Designing a nanobody against toluene tolerance protein

The target is toluene tolerance protein from Oceanospirillales: MGALHRRKEGRSMKWLLSTSLVLWLLSPLAMATESGPEQVVRDITDRMLVLLKEQRALYHSDPETLYRALDELLTPVVAFDAIASSVVSAKYNRDATPEQMQRFEGVFKRSLVEFYGKAISQFDDSQFNITIVVKPVDPGKLDKRRVPVDMDVTTANGTLIPLTYTMFQDDNGNWKMRNVIVNGINIGKLFRTQFDQAMQDNNKNLQYVIDNWGAILSQSNELQSS

The starting nanobody, numbered sequentially along its chain, is: QVQLQESGGGLVQPGGSLRLSCAASGTVFIMLQMGWYRQAPGKERELVASIKGEDDTNYAESVEGRFTISRDNVKNTLYLQMNSLKPEDTAMYYCRDGVTDSWGQGTQVTVSS

Structure prediction before any mutation:
Amino acid sequence: MGALHRRKEGRSMKWLLSTSLVLWLLSPLAMATESGPEQVVRDITDRMLVLLKEQRALYHSDPETLYRALDELLTPVVAFDAIASSVVSAKYNRDATPEQMQRFEGVFKRSLVEFYGKAISQFDDSQFNITIVVKPVDPGKLDKRRVPVDMDVTTANGTLIPLTYTMFQDDNGNWKMRNVIVNGINIGKLFRTQFDQAMQDNNKNLQYVIDNWGAILSQSNELQSS
Amino acid sequence: QVQLQESGGGLVQPGGSLRLSCAASGTVFIMLQMGWYRQAPGKERELVASIKGEDDTNYAESVEGRFTISRDNVKNTLYLQMNSLKPEDTAMYYCRDGVTDSWGQGTQVTVSS
Repeated sequence: MGALHRRKEGRSMKWLLSTSLVLWLLSPLAMATESGPEQVVRDITDRMLVLLKEQRALYHSDPETLYRALDELLTPVVAFDAIASSVVSAKYNRDATPEQMQRFEGVFKRSLVEFYGKAISQFDDSQFNITIVVKPVDPGKLDKRRVPVDMDVTTANGTLIPLTYTMFQDDNGNWKMRNVIVNGINIGKLFRTQFDQAMQDNNKNLQYVIDNWGAILSQSNELQSS
Repeated sequence: QVQLQESGGGLVQPGGSLRLSCAASGTVFIMLQMGWYRQAPGKERELVASIKGEDDTNYAESVEGRFTISRDNVKNTLYLQMNSLKPEDTAMYYCRDGVTDSWGQGTQVTVSS
């Protein structure tokens, strides 16, 4: 015992190896911190709330800045290309050029950003007293490339609105939203129905519907009895 | 601001039918949780029918089997089909959006012989 304790216990080589091991272990943790579909929804929701609370004062004086901020927030996490393709659907997509589909993707995104930006700009501070709970995802579903993420929104007046985001992992491993179900209503299907109605109402003129989508969508939300 | 406008009320004989409409405008994208209410003179406003989710409907006992609530989220319009109308159905009928707590101005239904 005495011979083993003289200099081996005083040597710093054991501490040097321990230090290297700790640094090595931290590297795998950094690689394992990729966001799952639940975390993507939680992160975008939190960032959206911060944006709305901080940018409200600019809404009436500089709406384009608000729209740009919404675009920058949503573009990395919403699969606008896939949504736009699904909204046009196979019924009309087979006759669409790649240029027409790319144009619709841009018009579709812009129309959503403008609509929600205007809607949010009309709220006062008391209407942002909402509670949002992103529910845990079943760990058994995390190995799938298509995962539903449930979220509950409770409004200031206590009304509960359940949402389900359809999250899809692209070929790069990034989780993106491809659809949302709001209170049991499938929004992707609703947009597809609205697109088909717009095509029927406009002699199936695809270019016209694409170019006027924002106006057509706004007219649908302003339903008139006569 | 969500704006709601009712129409389709009127004078009808007992046993008759009416269809009420409620058009939503403003910042409404979809109708999520909607209801029809009525108020007769000297009485409190009461729920007649409500709809939320895709098929989650609820009716007051006094109208069940006679009234049907429906919704068109493409046109942002709520409906109330009223059949087998009775004098006790006479009231001002109001549309409500439960999410925004917004009310229409109402449409009069009068059932008299």

Nothing here is measured in an assay; all structures and effects on binding are computed predictions.

Q: Is changing the binder's valine 28 to proline expected to increase affinity?

A: Yes, an increase is expected, and this becomes the working design. In the first binding loop, CDR1, Val28 only grazes target Phe115 and Asn221, whereas proline rests against Phe115. The binder shifts, gaining backbone hydrogen bonds from Ile30 and Met31 to target Asn183, while Phe29 and Leu32 give up some packing. The rigid, nonpolar ring may favor this loop shape.

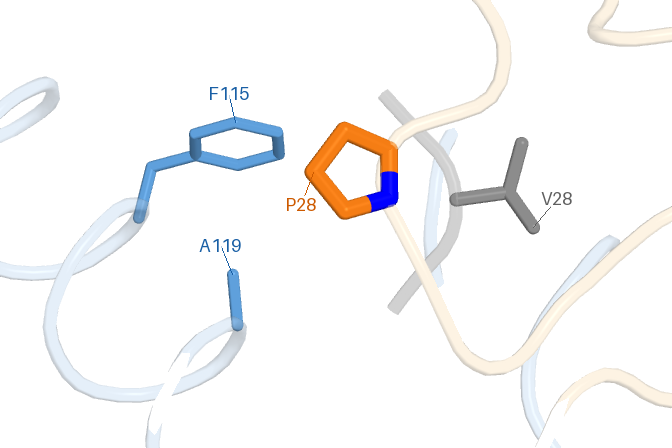
Valine 28 to proline, with the old side chain gray, the new orange, and target Phe115 and Ala119 blue. Only one of the repeated predictions is pictured each time, with dashes for its possible hydrogen bonds; only those that persist from model to model count as bonds in the text.

Q: Does glutamine 33 to glutamate strengthen or weaken the complex?

A: It greatly weakens the predicted complex. Gln33, in CDR1, hydrogen-bonds to target Asn183 and the backbone of target Leu160; with glutamate, no reliable binding arrangement emerges. Exchanging a hydrogen-bond donor for a negative charge probably disrupts this pairing.

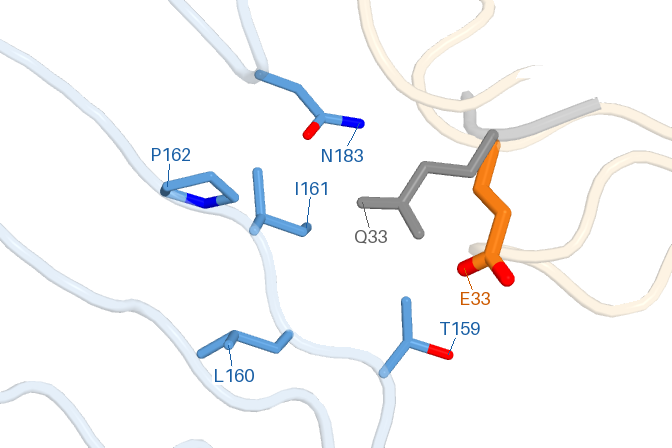
Glutamine 33 to glutamate, beside target Leu160 and Asn183.

Q: With proline 28 to leucine and aspartate 101 to tyrosine, how would affinity compare with the working design's?

A: Predicted affinity is far lower. Pro28 lies against target Phe115, while Asp101, in CDR3, skims target Asn157. The variant cannot be placed confidently, and neither replacement can be blamed alone.

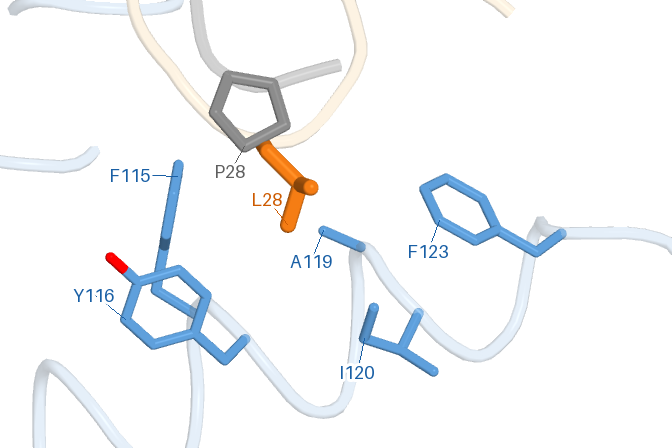
Proline 28 to leucine, near target Phe115, Tyr116 and Ala119.

Q: Is binding lost with isoleucine 30 to phenylalanine?

A: No, predicted binding improves, and the replacement is kept. Both CDR1 residues nestle against target Val182, Ile185 and Ile187 and hydrogen-bond through their backbone to target Asn183. The larger aromatic ring plausibly fills this hydrophobic patch better.

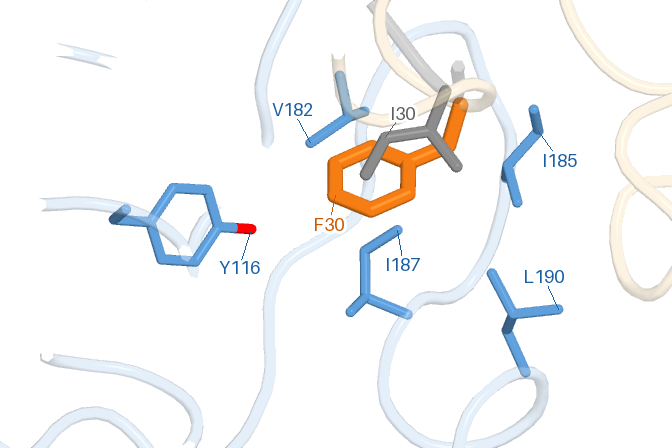
Isoleucine 30 to phenylalanine, with target Val182, Ile185 and Ile187.

Q: Is glycine 98 to proline an improvement over the working design?

A: No, it is a predicted step backward. This CDR3 position keeps its backbone hydrogen bonds to target Asn157 and Thr159, and binder Val99 gains packing against that threonine. The contacts do not explain the decline.

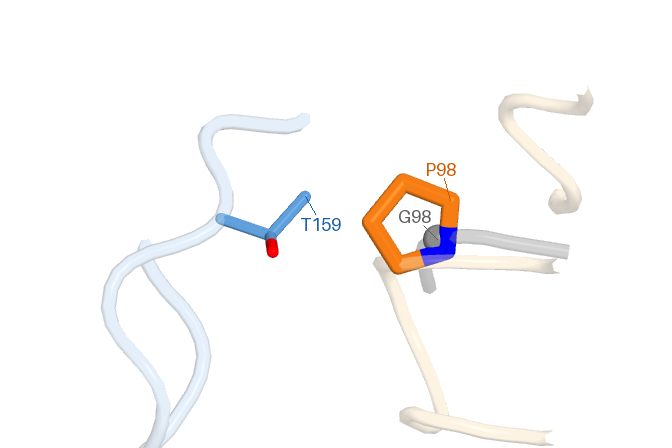
Glycine 98 to proline, beside target Thr159.

Q: Does combining glutamine 33 to arginine with glycine 98 to proline improve binding?

A: No, a large regression is predicted. The original residues hydrogen-bond to target Leu160, Asn183, Asn157 and Thr159, but the variant finds no convincing fit. Pro98 alone costs less, suggesting that long, charged arginine adds damage.

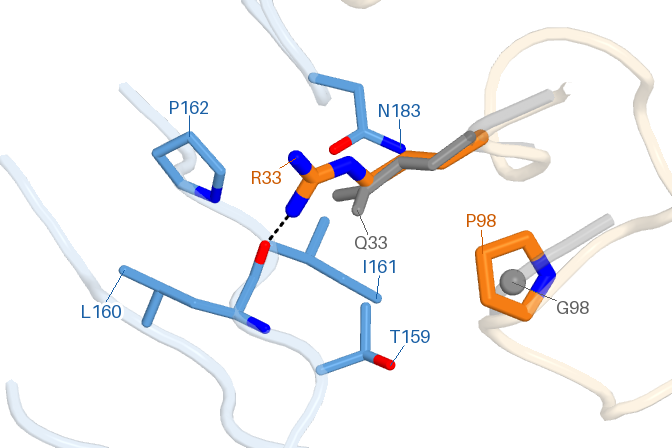
Glutamine 33 to arginine and glycine 98 to proline, near target Thr159, Leu160 and Asn183.

Q: Is proline 28 to threonine expected to increase affinity?

A: No, a large decrease is expected. Pro28 now sits against target Phe115 and Tyr116, while the threonine variant has no dependable placement. Threonine probably loosens the loop and brings a hydroxyl to a surface better suited to nonpolar contact.

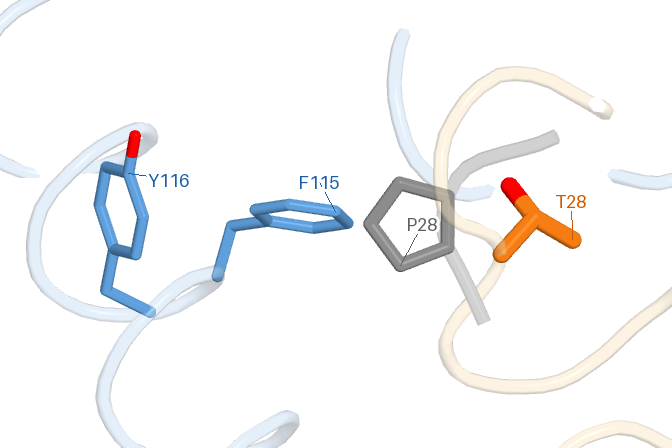
Proline 28 to threonine, beside target Phe115 and Tyr116.

Q: Do proline 28 to glutamate and glutamine 33 to leucine strengthen or weaken the complex?

A: They sharply weaken the modelled complex, leaving its arrangement uncertain. Glutamate puts charge where proline meets target Phe115 and Tyr116, and leucine cannot reproduce glutamine's hydrogen bonds to target Leu160 and Asn183. Either could be responsible.

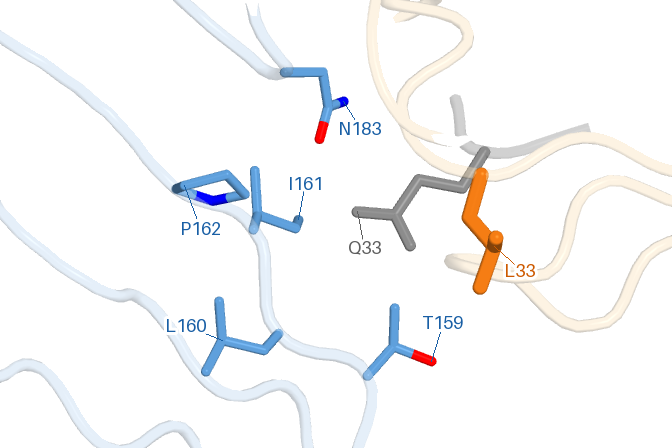
Glutamine 33 to leucine, overlaid on the earlier pose near target Leu160 and Asn183.

Q: Imagine the working design with phenylalanine 30 to isoleucine and glycine 98 to alanine. How would affinity compare?

A: Computed affinity is lower. Ile30 loses contact with target Val182, while Ala98 retains the backbone bonds to target Asn157 and Thr159. Undoing the earlier gain at position 30 could suffice, so alanine's effect is unclear.

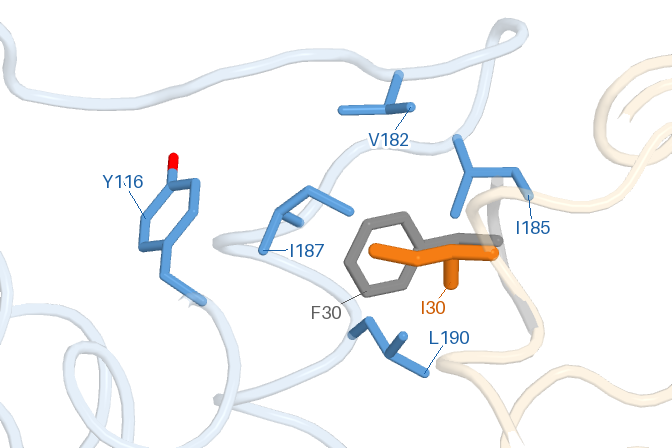
Phenylalanine 30 to isoleucine, with target Val182, Ile185 and Ile187.

Q: Is binding lost with lysine 52 to threonine and glycine 53 to asparagine?

A: Yes, predicted binding declines steeply. In CDR2, Lys52 leans on target Asn183, and Gly53 brushes target Asn183 and Ile185. The variant has no trustworthy fit, perhaps through lost lysine packing, crowding at position 53, or both.

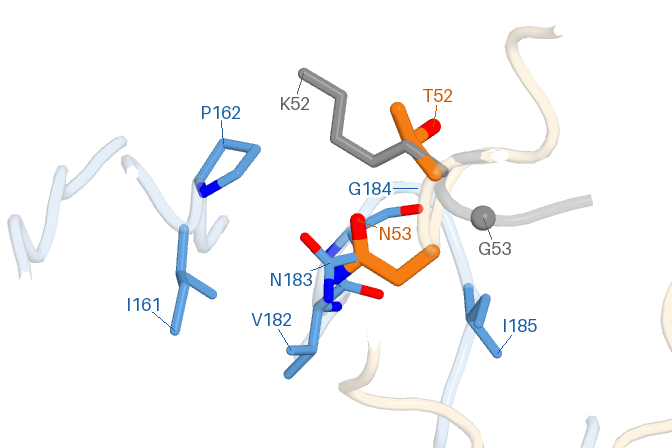
Lysine 52 to threonine and glycine 53 to asparagine, overlaid on the earlier pose near target Asn183 and Ile185.

Q: Is glycine 53 to proline an improvement over the working design?

A: No, it is a large predicted step backward. Glycine's light contact with target Asn183 and Ile185 gives way to an uncertain placement of the binder. Proline may forbid a backbone shape that CDR2 needs.

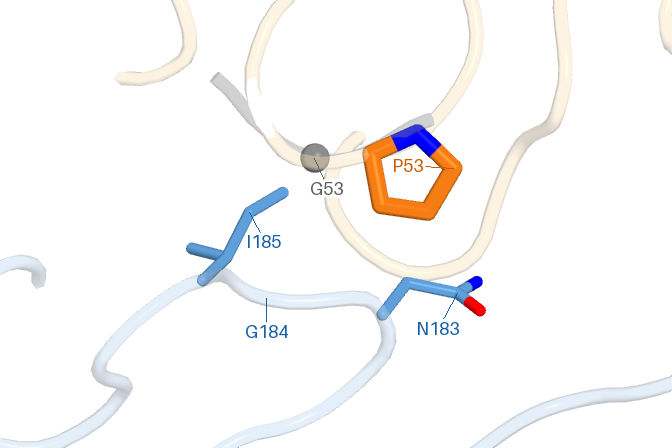
Glycine 53 to proline, beside target Asn183, Gly184 and Ile185.

Q: Does glycine 53 to serine represent an improvement in binding?

A: No, a regression is predicted, though milder than with proline. Serine still grazes target Asn183 but no longer Ile185, and binder Asn76 loses a hydrogen bond to the backbone of target Ser220. Glycine's flexibility or small size seems to matter.

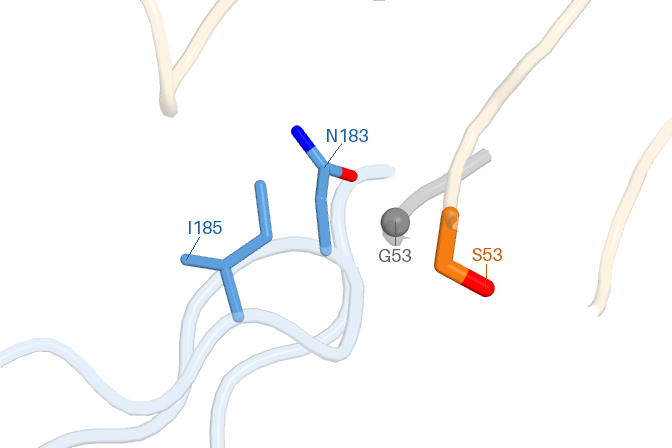
Glycine 53 to serine, beside target Asn183 and Ile185.

Q: Are methionine 31 to isoleucine and glycine 98 to aspartate expected to increase affinity?

A: Yes, an increase is expected, and both enter the working design. Backbone hydrogen bonds persist from position 31 to target Asn183 and from position 98 to target Asn157 and Thr159. Binder Pro28 gains packing against target Ala119, and binder Thr100 against target Phe123. The loops may sit more snugly, but this trial cannot credit either replacement separately.

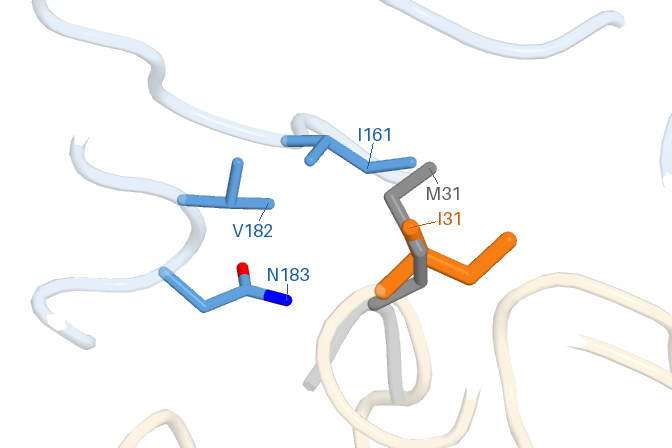
Methionine 31 to isoleucine, near target Ile161, Val182 and Asn183.

Q: Do phenylalanine 30 to methionine and valine 99 to lysine strengthen or weaken the complex?

A: They greatly weaken the predicted complex. Methionine keeps phenylalanine's partners, while lysine trades valine's packing against target Ile161 for contact with target Thr159 and hydrogen bonds to target Leu160 and Asn183. The binder shifts, pulling Pro28 off target Phe115 and Ala119 and breaking Gln33's bond to target Leu160. The new bonds apparently cannot repay those losses.

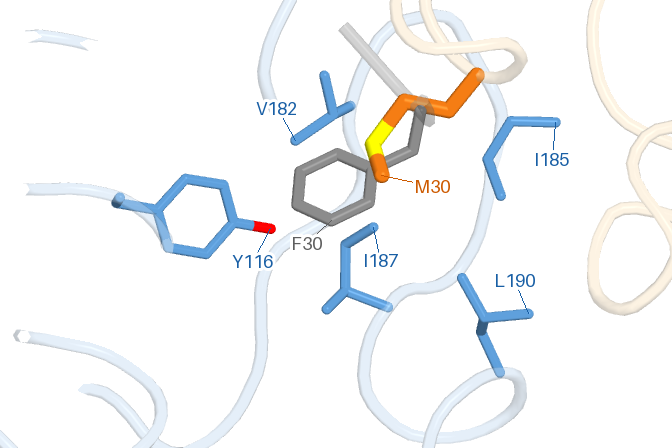
Phenylalanine 30 to methionine, with target Val182, Ile185 and Ile187.

Q: If the only change is methionine 34 to leucine, how would affinity compare?

A: Predicted affinity is roughly unchanged, and Met34 stays. Neither residue makes steady contact with the target, which may explain the tolerance, although binder Thr100 loses its packing against target Phe123.

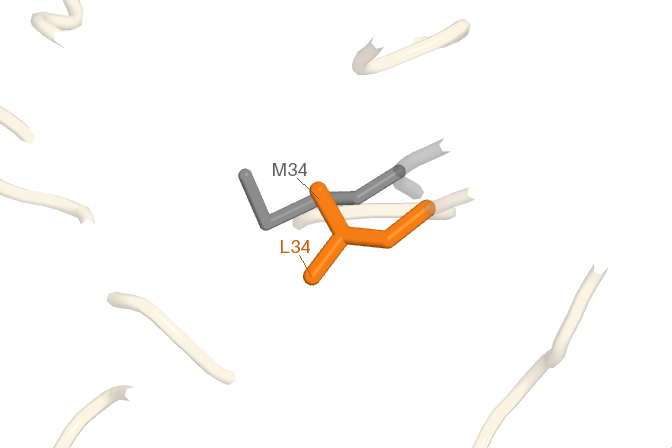
Methionine 34 to leucine, with no target residue close enough to draw.

Q: Is binding lost with phenylalanine 30 to asparagine?

A: Yes, computed binding falls sharply. Asparagine keeps the backbone bond to target Asn183 and touches target Ile185 and Ile187, but loses target Val182. A small polar amide probably covers this hydrophobic patch poorly.

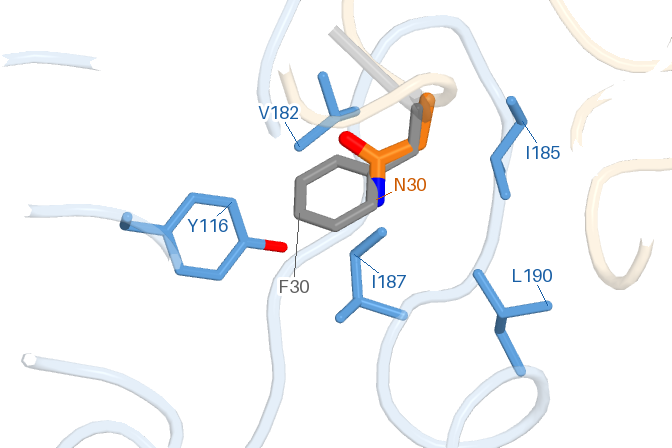
Phenylalanine 30 to asparagine, with target Val182, Ile185 and Ile187.

Q: Is glycine 26 to threonine plus leucine 32 to phenylalanine an improvement over the working design?

A: No, it is a large predicted setback. Position 26 loses its faint contact with target Gln122. Leu32 skims target Asn183, whereas Phe32 presses against target Ile185. Binder Phe30 meanwhile loses its packing against target Val182 and its bond to target Asn183, suggesting that one or both replacements distort CDR1.

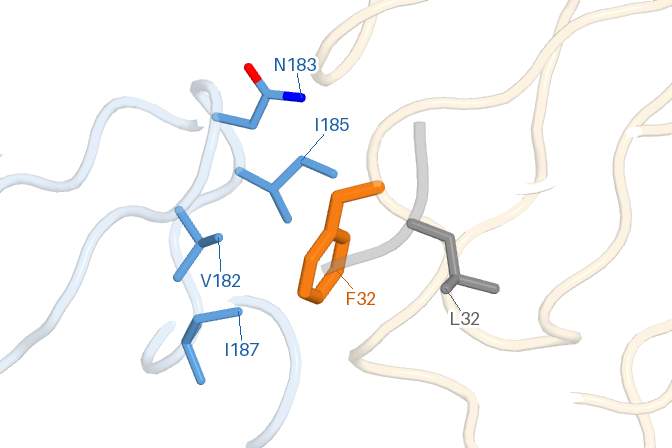
Leucine 32 to phenylalanine, near target Val182, Asn183 and Ile185.

Q: Does phenylalanine 30 to leucine with valine 99 to glutamate represent an improvement in binding?

A: No, a large regression is predicted, with no credible binding arrangement. Leucine offers less surface than phenylalanine to target Val182, Ile185 and Ile187, and glutamate introduces charge where valine meets target Ile161. Both may contribute.

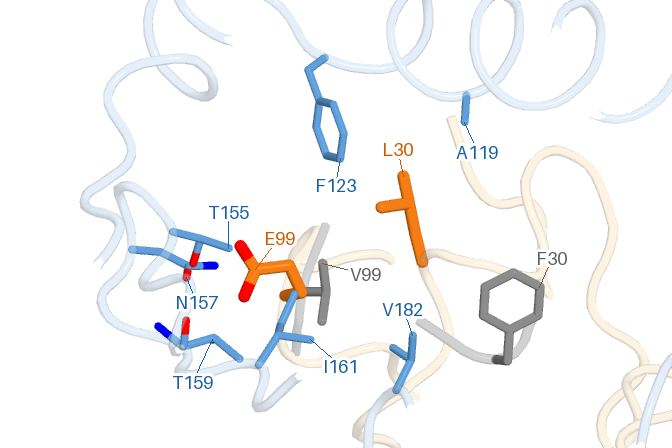
Phenylalanine 30 to leucine and valine 99 to glutamate, overlaid on the earlier pose near target Ile161 and Val182.

The best design overall carries valine 28 to proline, isoleucine 30 to phenylalanine, methionine 31 to isoleucine and glycine 98 to aspartate. Its interface is confidently modelled, and it is predicted to bind far better than the starting nanobody.

Its sequence is: QVQLQESGGGLVQPGGSLRLSCAASGTPFFILQMGWYRQAPGKERELVASIKGEDDTNYAESVEGRFTISRDNVKNTLYLQMNSLKPEDTAMYYCRDDVTDSWGQGTQVTVSS

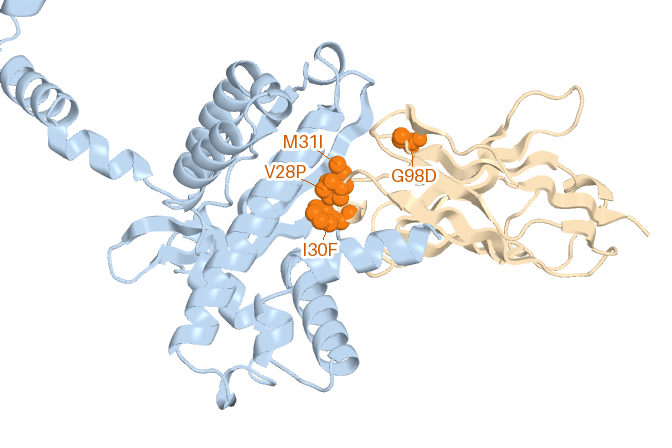
The final complex, with the target pale blue, the binder pale orange and the changed side chains as orange spheres.

The predictions favor an interface centered on CDR1: rigid, nonpolar Pro28 against target Phe115 and Ala119, aromatic Phe30 on target Val182, Ile185 and Ile187, and the neutral amide of Gln33 bonding to target Leu160 and Asn183. The binder backbone at positions 30 and 31 also holds that asparagine.

Around this core they favor Gly53, the Ile31 and Asp98 pair, and, less certainly, nonpolar Val99 against target Ile161. They disfavor polar replacements at binder positions 28 and 30, charge at 33, added bulk at 53, proline at 98, and new contacts made at the expense of the CDR1 anchors.